# Nanobody substitutions at the surface of a bacterial CoA-binding domain protein

The target was a bacterial CoA-binding domain-containing protein, of which the sequence below may represent a single domain. The site addressed by the nanobody (VHH) comprised a proline-containing loop, the helix after it, and neighboring loops and helical surface.

Target sequence: MAESQDYEPMLEMQVVAVVGCSPDPAKPSCRVASYLMEAGYRVIPVNPKFEEILGERCYPDLRAIPEPVEVVDIFRKADQVLGVVQEAIAIKAKGVWIQDGIQAPEAARLAREHGLKVVVDDCIMRQHLSRFGR

Starting nanobody: EVQLVESGGGLVQPGRSLTLSCAASGFISDNDIMGWYRQAPGKQRELVAAIYKGYTAYIDSVRGRFTISRDNAKNSIYLQMNSLRPEDTALYYCARHEFNPDDFTVKTYWGQGTQVTVSS

The two are predicted to dock like this:
Amino acid sequence: MAESQDYEPMLEMQVVAVVGCSPDPAKPSCRVASYLMEAGYRVIPVNPKFEEILGERCYPDLRAIPEPVEVVDIFRKADQVLGVVQEAIAIKAKGVWIQDGIQAPEAARLAREHGLKVVVDDCIMRQHLSRFGR
Amino acid sequence: EVQLVESGGGLVQPGRSLTLSCAASGFISDNDIMGWYRQAPGKQRELVAAIYKGYTAYIDSVRGRFTISRDNAKNSIYLQMNSLRPEDTALYYCARHEFNPDDFTVKTYWGQGTQVTVSS
Repeated sequence: MAESQDYEPMLEMQVVAVVGCSPDPAKPSCRVASYLMEAGYRVIPVNPKFEEILGERCYPDLRAIPEPVEVVDIFRKADQVLGVVQEAIAIKAKGVWIQDGIQAPEAARLAREHGLKVVVDDCIMRQHLSRFGR
Repeated sequence: EVQLVESGGGLVQPGRSLTLSCAASGFISDNDIMGWYRQAPGKQRELVAAIYKGYTAYIDSVRGRFTISRDNAKNSIYLQMNSLRPEDTALYYCARHEFNPDDFTVKTYWGQGTQVTVSS
């Protein structure tokens, strides 16, 4: 049986760290972050290459964020996802959302074992639109 | 079909200002991100600024000097460029970014460009 996806619990949270966030509108991570901001989420961009994205302070990693994080939304290559999930666990995030096209079964299993809500290989914006669409 | 037409480029001295305009020939969806890009000779096209509803983004080299804005009544976006420097010399493009969440893709529509030259 396929692992269940925790869509609704995570969509009802408020503070979302977007790991791998880009300031470039040609990248999906930029559009998804912009959508979440417009939808009323507290969005925290995470990318070591930038100090500010979309008018928000950008942090180099999850551990640098000075406030509680609920959802960790991950735009990283599959081989980097496990490290991000380990950081999410360390900062006591409530869930991880591994974005569309990213296969990371070991990372997902680890997050579930630690009691986090998990979505894998799906777009948080697509799922939000389908339920609360404009 | 909606088309993007840039204007307002020219030759200016360092330290001066220019306002670039991008007019659409038809309706532009509020769900699309609009942007300004630039391409200097021999270089790749790079993002300068973007706007999505009330949210804006800038690259570091222009932050504090350039301001992107949108006028819905005129179906246009603008780039106010202050304190211009020789390194700002480029062909400036307006862009419309359409995101499809169903297949996780971005399609970008480009204008023809307007030249900005900053020289003594």

On the target, the loop spanned P23 to K27, and the helix contributed P28, C30, R31, V32, S34 and E38. Nearby lay L54, G55 and a helical patch of M125, R126 and L129. Residues are numbered sequentially along each chain, without an antibody numbering scheme.

All structures and effects on binding were computed, and none was tested experimentally. Each candidate was compared with its parent, the best design up to that point.

## 1. F99→H

Binder F99, in CDR3, lay against target P28, R31, V32 and M125. With histidine in its place, the candidate ranked worse and was set aside. No reliable pose emerged, but a smaller, more polar ring was plausibly a poor match for this largely nonpolar patch.

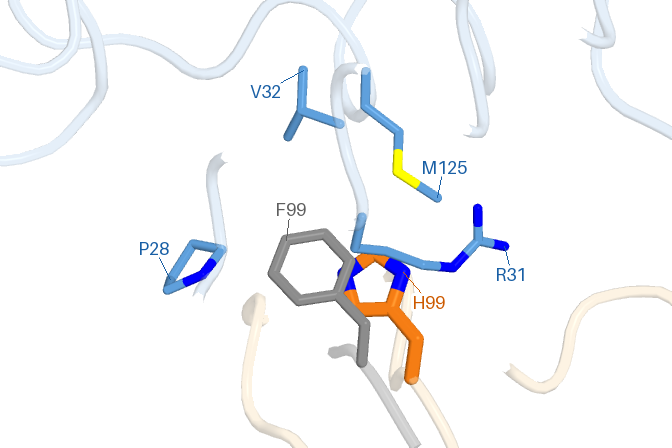
F99→H overlaid on the parent's pose, with the old side chain in gray, the new one in orange and target P28, R31, V32 and M125 in blue. Each close-up shows one of several predicted models, with close polar atoms joined by dashes; some don't hold up in repeat predictions, and the text doesn't count them.

## 2. F99→I, P101→H and T108→I

Three CDR3 residues changed together. F99 occupied the patch just described, P101 touched target R126 and L129 and made a backbone hydrogen bond to R126, and T108 grazed target A26. The combination ranked worse. Its placement on the target was uncertain, and no single substitution could be blamed.

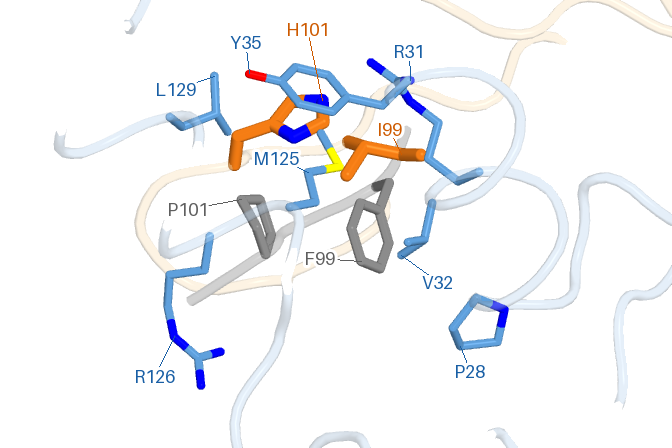
F99→I and P101→H overlaid on the parent's pose, near target P28, R31, V32, M125, R126 and L129.

## 3. T56→Q

Glutamine replaced CDR2 residue T56, whose backbone was hydrogen-bonded to that of target G55. The result ranked worse and could not be positioned with confidence. Glutamine has the same backbone groups as threonine, so the original contact did not explain the decline.

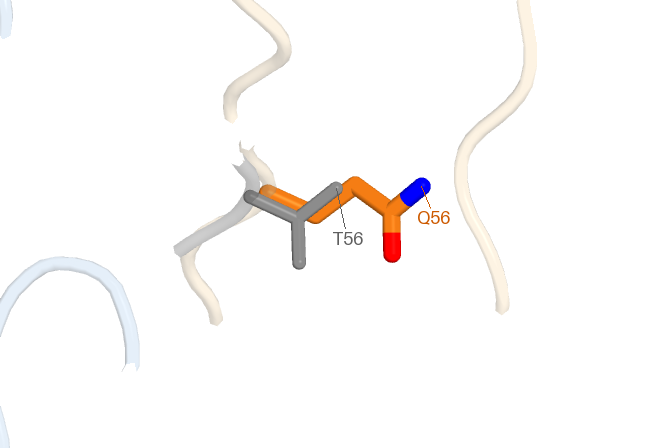
T56→Q, with no target residue near enough to be drawn.

## 4. F99→Y

This substitution added a hydroxyl to the binder ring resting on target P28, R31, V32 and M125. The candidate ranked worse, and F99 was retained. Although no dependable structure was obtained, the patch may have lacked room or a hydrogen-bonding partner for the hydroxyl.

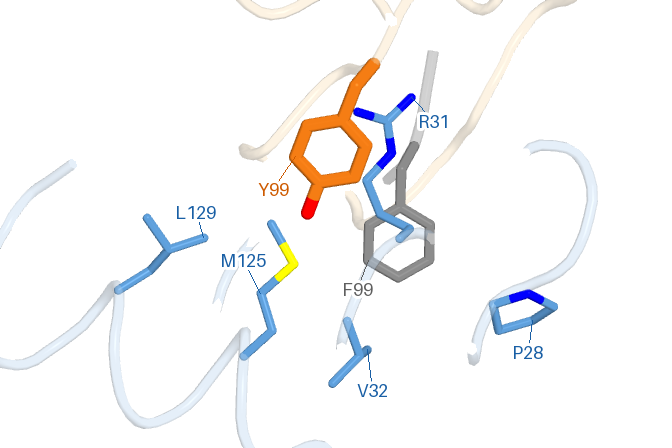
F99→Y among target P28, R31, V32, M125 and L129.

## 5. P101→G

Binder P101, which contacted target R126 and L129, was reduced to glycine. A worse ranking followed, with the binding mode unresolved. Removing the side chain probably gave up nonpolar contact and may also have loosened CDR3.

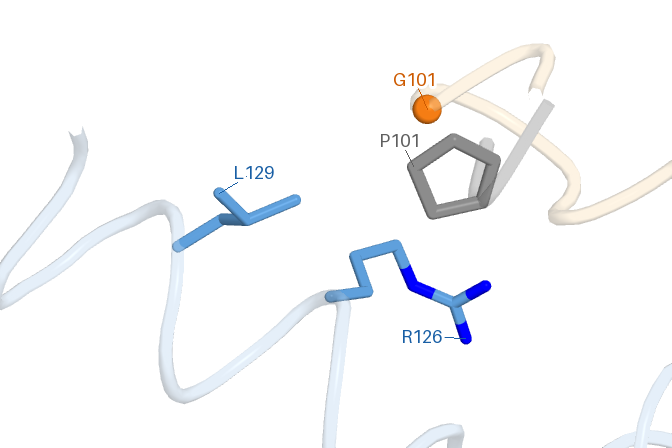
P101→G overlaid on the parent's pose, beside target R126 and L129.

## 6. Y55→M, H97→W and V106→A

In CDR2, Y55 touched target M37 and E38 and hydrogen-bonded to the M37 backbone. In CDR3, H97 met target P25 and A26, while V106 met A26 and P28. Replacing all three gave a candidate that ranked worse. It had no trustworthy pose, and the separate effects remained unknown.

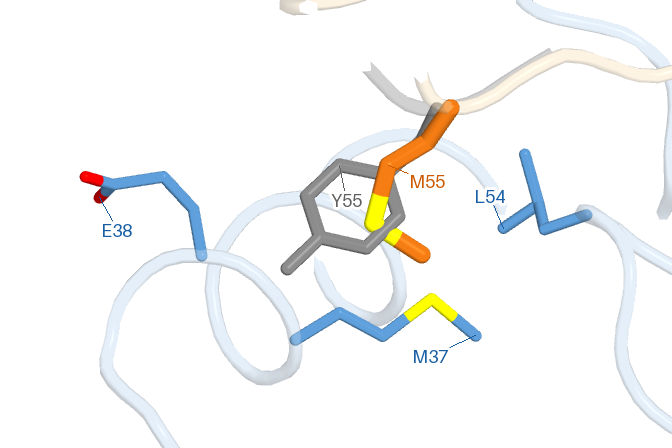
Y55→M overlaid on the parent's pose, with target M37, E38 and L54.

## 7. P101→V

Valine replaced the CDR3 proline lying against target R126 and L129. This candidate ranked better and became the parent.

V101 kept both contacts and the backbone hydrogen bond to R126, and also reached target M125. Binder D102 gained its own backbone hydrogen bond to R126, while binder Y55 lost its bond to target M37. Valine probably offered nonpolar surface that glycine lacked, while allowing the backbone more freedom to adjust than proline did.

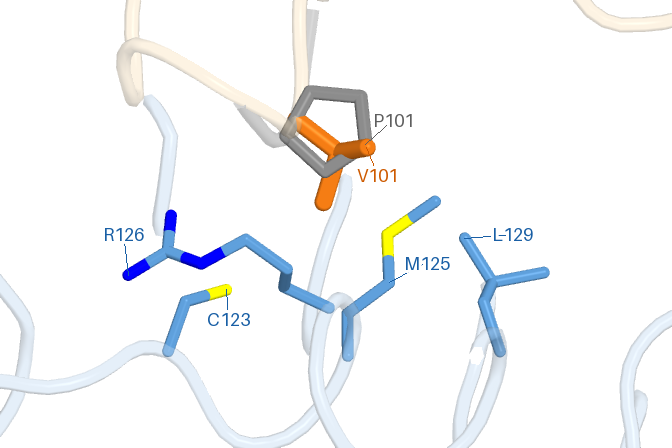
P101→V beside target C123, M125, R126 and L129.

## 8. N31→D, H97→F and D102→T

Binder N31, in CDR1, made a backbone hydrogen bond to target R31, and binder D102 made one to target R126. Binder H97 rested on target P25 and A26. Together, the three substitutions ranked far worse than the parent. The complex could not be modeled reliably, and the loss could not be assigned to one position.

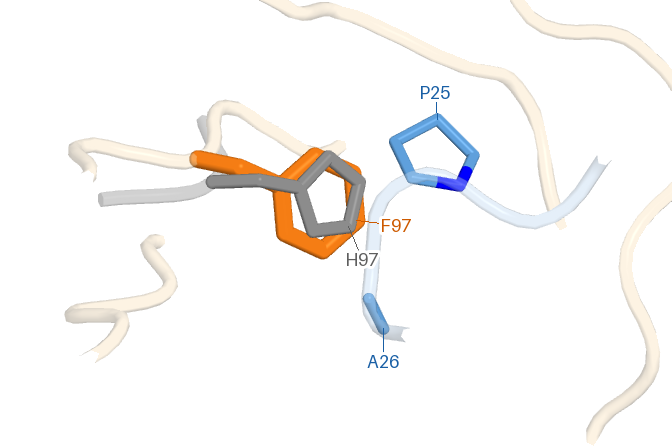
H97→F next to target P25 and A26.

## 9. F104→R

Arginine was placed at CDR3 position 104, where phenylalanine had contacted target P28, F75, Q99, D100 and C123. The candidate ranked far worse and yielded no convincing pose. Despite the nearby acidic D100, a long, charged side chain may have been difficult to accommodate in these partly nonpolar surroundings.

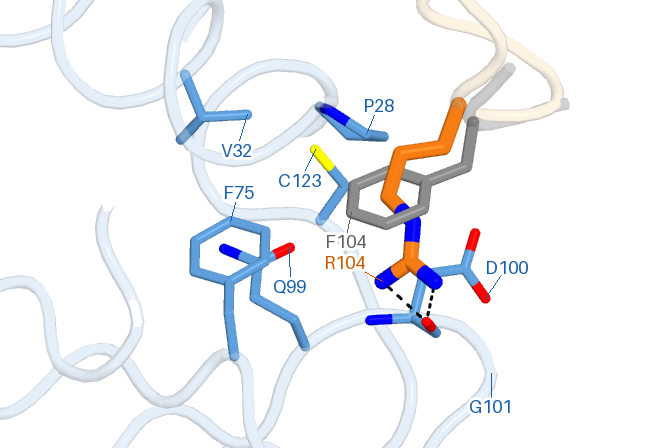
F104→R among target P28, F75, Q99, D100 and C123.

## 10. F104→G

The same phenylalanine, lying against target P28, F75, Q99, D100 and C123, was changed to glycine. This ranked better, and G104 was carried forward with V101.

Glycine only brushed target P28, D100 and R126. Binder V101 lost contact with target M125, and binder K53 came near the like-charged target R134, so the contacts did not explain the gain. One possibility was that CDR3 settled more easily with a small, flexible residue here than with phenylalanine or arginine.

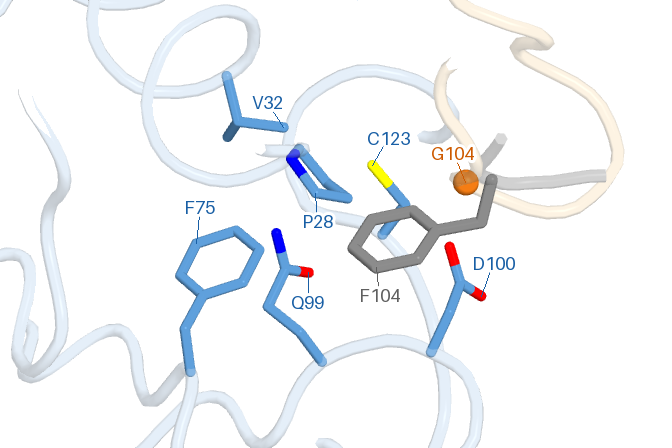
F104→G among target P28, F75, Q99, D100 and C123.

## 11. I33→K

CDR1 residue I33 sat against target P25 and R31. With lysine there, the design ranked far worse.

K33 preserved both contacts and added a hydrogen bond to target S34, and binder Y55 reached target L54. However, binder N31 lost its backbone bond to target R31, and binder K53 no longer packed against target E38. A positive charge beside R31 probably cost more than the new hydrogen bond returned.

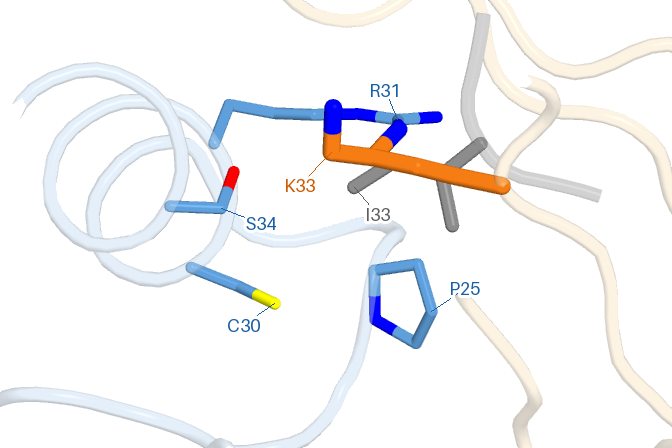
I33→K with target P25, C30, R31 and S34.

## 12. I33→Y, Y52→W and D102→K

In the parent, I33 touched target P25 and R31. CDR2 residue Y52 hydrogen-bonded to target R31 and E38 and lay against R31 and S34, and binder D102 made a backbone bond to target R126. The triple substitution ranked better and was adopted whole.

Y33 retained the isoleucine's contacts and hydrogen-bonded to target S34. W52 also bonded to S34 and reached target L54, while K102 kept the backbone bond. Framework residues Y37 and L47 gained packing against target D24, and binder N31 lost its bond to target R31. Fuller coverage of the loop and helix may have helped, but this comparison alone could not apportion credit.

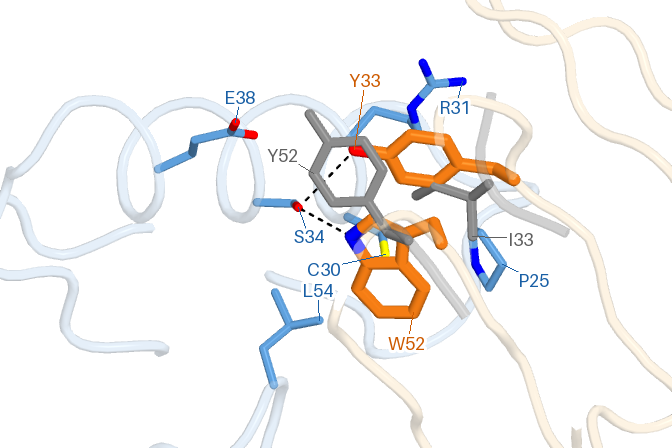
I33→Y and Y52→W near target P25, C30, R31, S34, E38 and L54.

## 13. K102→D

Binder K102, linked to target R126 by a backbone hydrogen bond, was returned to aspartate. The ranking was essentially unchanged, and the parent kept lysine. D102 made the same bond, suggesting that side-chain charge mattered little here and that D102→K had contributed little to candidate 12.

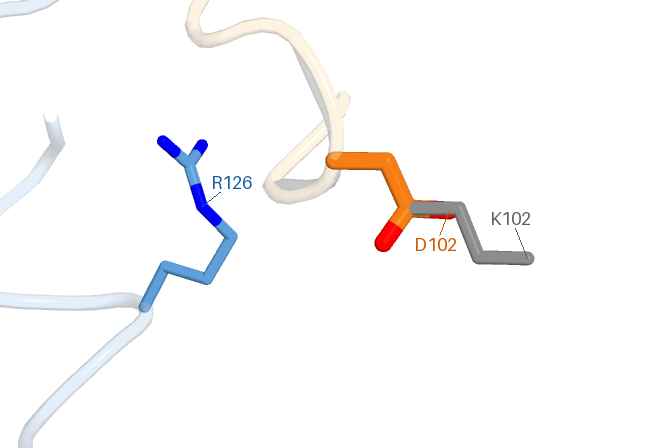
K102→D beside target R126.

## 14. W52→Y

Tyrosine was restored at binder position 52, where tryptophan had touched target S34 and L54 and hydrogen-bonded to S34. The reversion ranked better and supplied the next parent.

Y52 now took up different contacts from its earlier ones, bonding to the backbone of target P23 and lying against P25, C30 and L54. Binder Y55 also gained contact with L54. With Y33 present, the slimmer ring and its hydroxyl apparently fitted the target loop better than tryptophan did. Together with candidate 13, this pointed to I33→Y as the likely source of the gain in candidate 12.

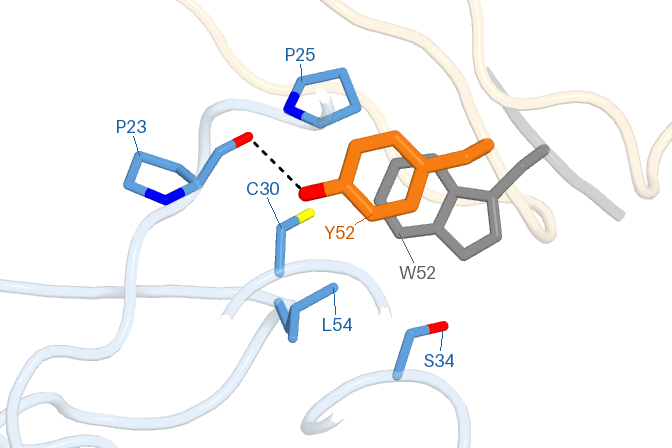
W52→Y among target P23, P25, C30, S34 and L54.

## 15. Y33→W

Binder Y33 contacted target P25, R31 and S34 and hydrogen-bonded to S34. Tryptophan ranked about level with it, so tyrosine stayed.

W33 lacked the hydrogen bond but extended to target C30 and L54. Binder L47 gained contact with target P25, and binder Y52 touched and hydrogen-bonded to target E38. These additions plausibly offset the missing bond.

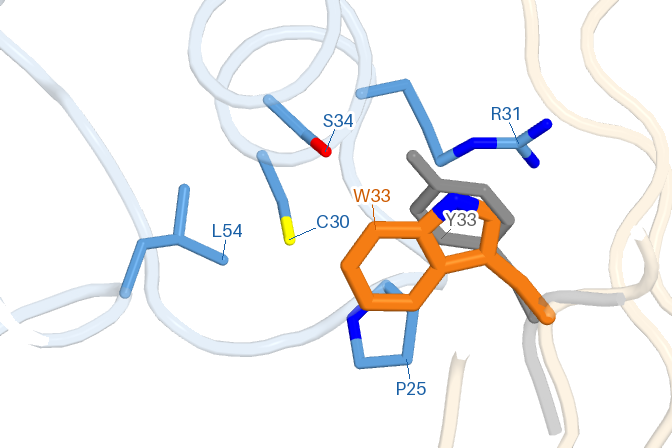
Y33→W with target P25, C30, R31, S34 and L54.

## 16. K102→Q

Glutamine replaced binder K102, whose contact was the backbone bond to target R126. The candidate ranked about the same and was not taken forward. The bond persisted with positive, negative and neutral residues alike, as expected of a main-chain interaction.

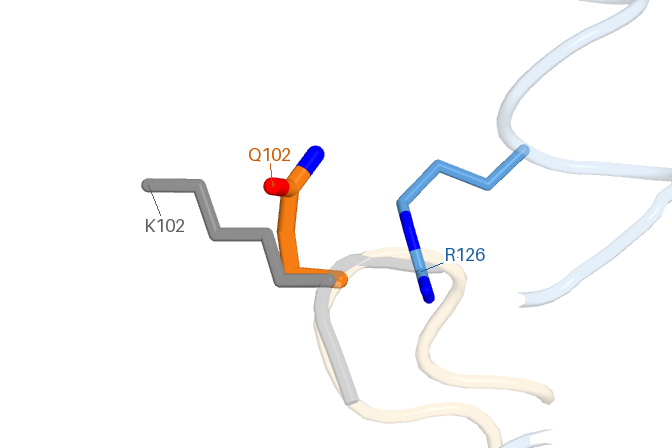
K102→Q beside target R126.

## 17. Y33→F

This substitution removed the hydroxyl from binder Y33, which lay on target P25, R31 and S34 and bonded to S34. Phenylalanine ranked worse.

F33 kept the packing and added target C30, but made no hydrogen bond. Binder L47 gained contact with target P25, and binder Y52 bonded to target E38. The ring probably lacked the extra surface that let tryptophan compensate for the lost bond.

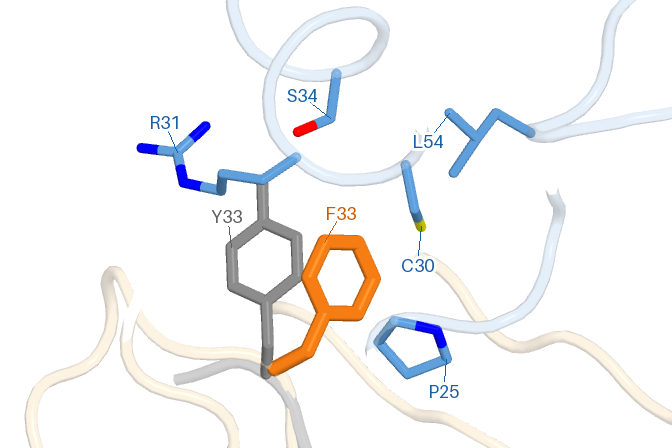
Y33→F with target P25, C30, R31, S34 and L54.

## 18. Y55→A

CDR2 residue Y55, which rested on target L54, was shortened to alanine. The candidate ranked far worse. The nanobody adopted a different pose, in which A55 touched target G55. The tyrosine ring may therefore have helped to orient the binder, despite its modest direct contact.

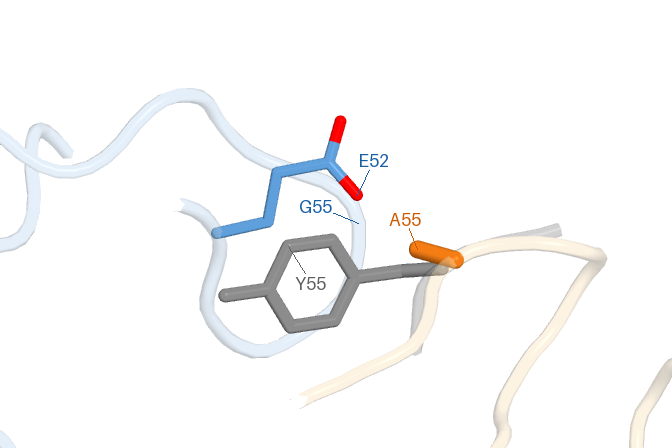
Y55→A near target E52 and G55, with the parent overlaid on the candidate's pose.

## The best design and what the target favored

Candidate 14 was the best design overall. It carried I33→Y, P101→V, D102→K and F104→G, ranked far better than the starting nanobody, and had a confidently predicted interface.

Final nanobody: EVQLVESGGGLVQPGRSLTLSCAASGFISDNDYMGWYRQAPGKQRELVAAIYKGYTAYIDSVRGRFTISRDNAKNSIYLQMNSLRPEDTALYYCARHEFNVKDGTVKTYWGQGTQVTVSS

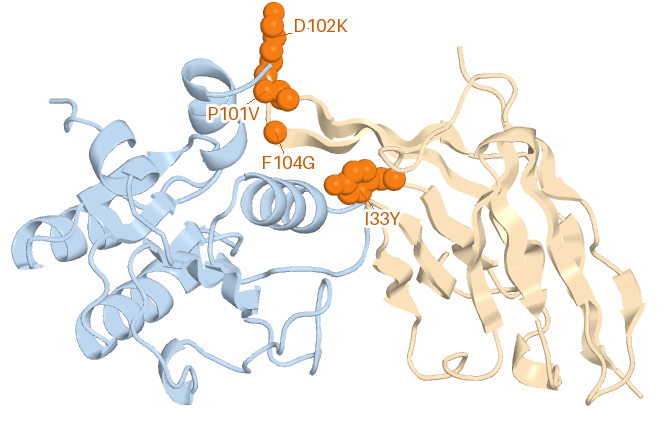
The final complex, with the target in pale blue, the binder in pale orange and the side chains that differ from the start as orange spheres.

The predictions favored aromatic residues over the target's P23–K27 loop, the adjoining helix and L54. Binder position 33 did best with tyrosine, which bonded to target S34, or with the broader tryptophan. Alongside Y33, tyrosine was preferred to tryptophan at position 52, and binder Y55 against target L54 appeared to steady the pose.

In CDR3, the models favored phenylalanine at 99 on the target's P28, R31, V32 and M125 patch, a compact nonpolar valine at 101, and glycine at 104. Positions 101 and 102 held target R126 through backbone bonds, and 102 accepted lysine, aspartate or glutamine. The final interface also retained binder H97 and V106 around target A26, a hydrogen bond from binder Y37 to target D24, and a salt bridge from binder K53 to target E38, although none of these residues was varied alone.

The predictions argued against a positive side chain at binder position 33 or 104, a more polar ring at 99, phenylalanine in place of Y33, glutamine at 56, and trimming the side chain at 55 or 101.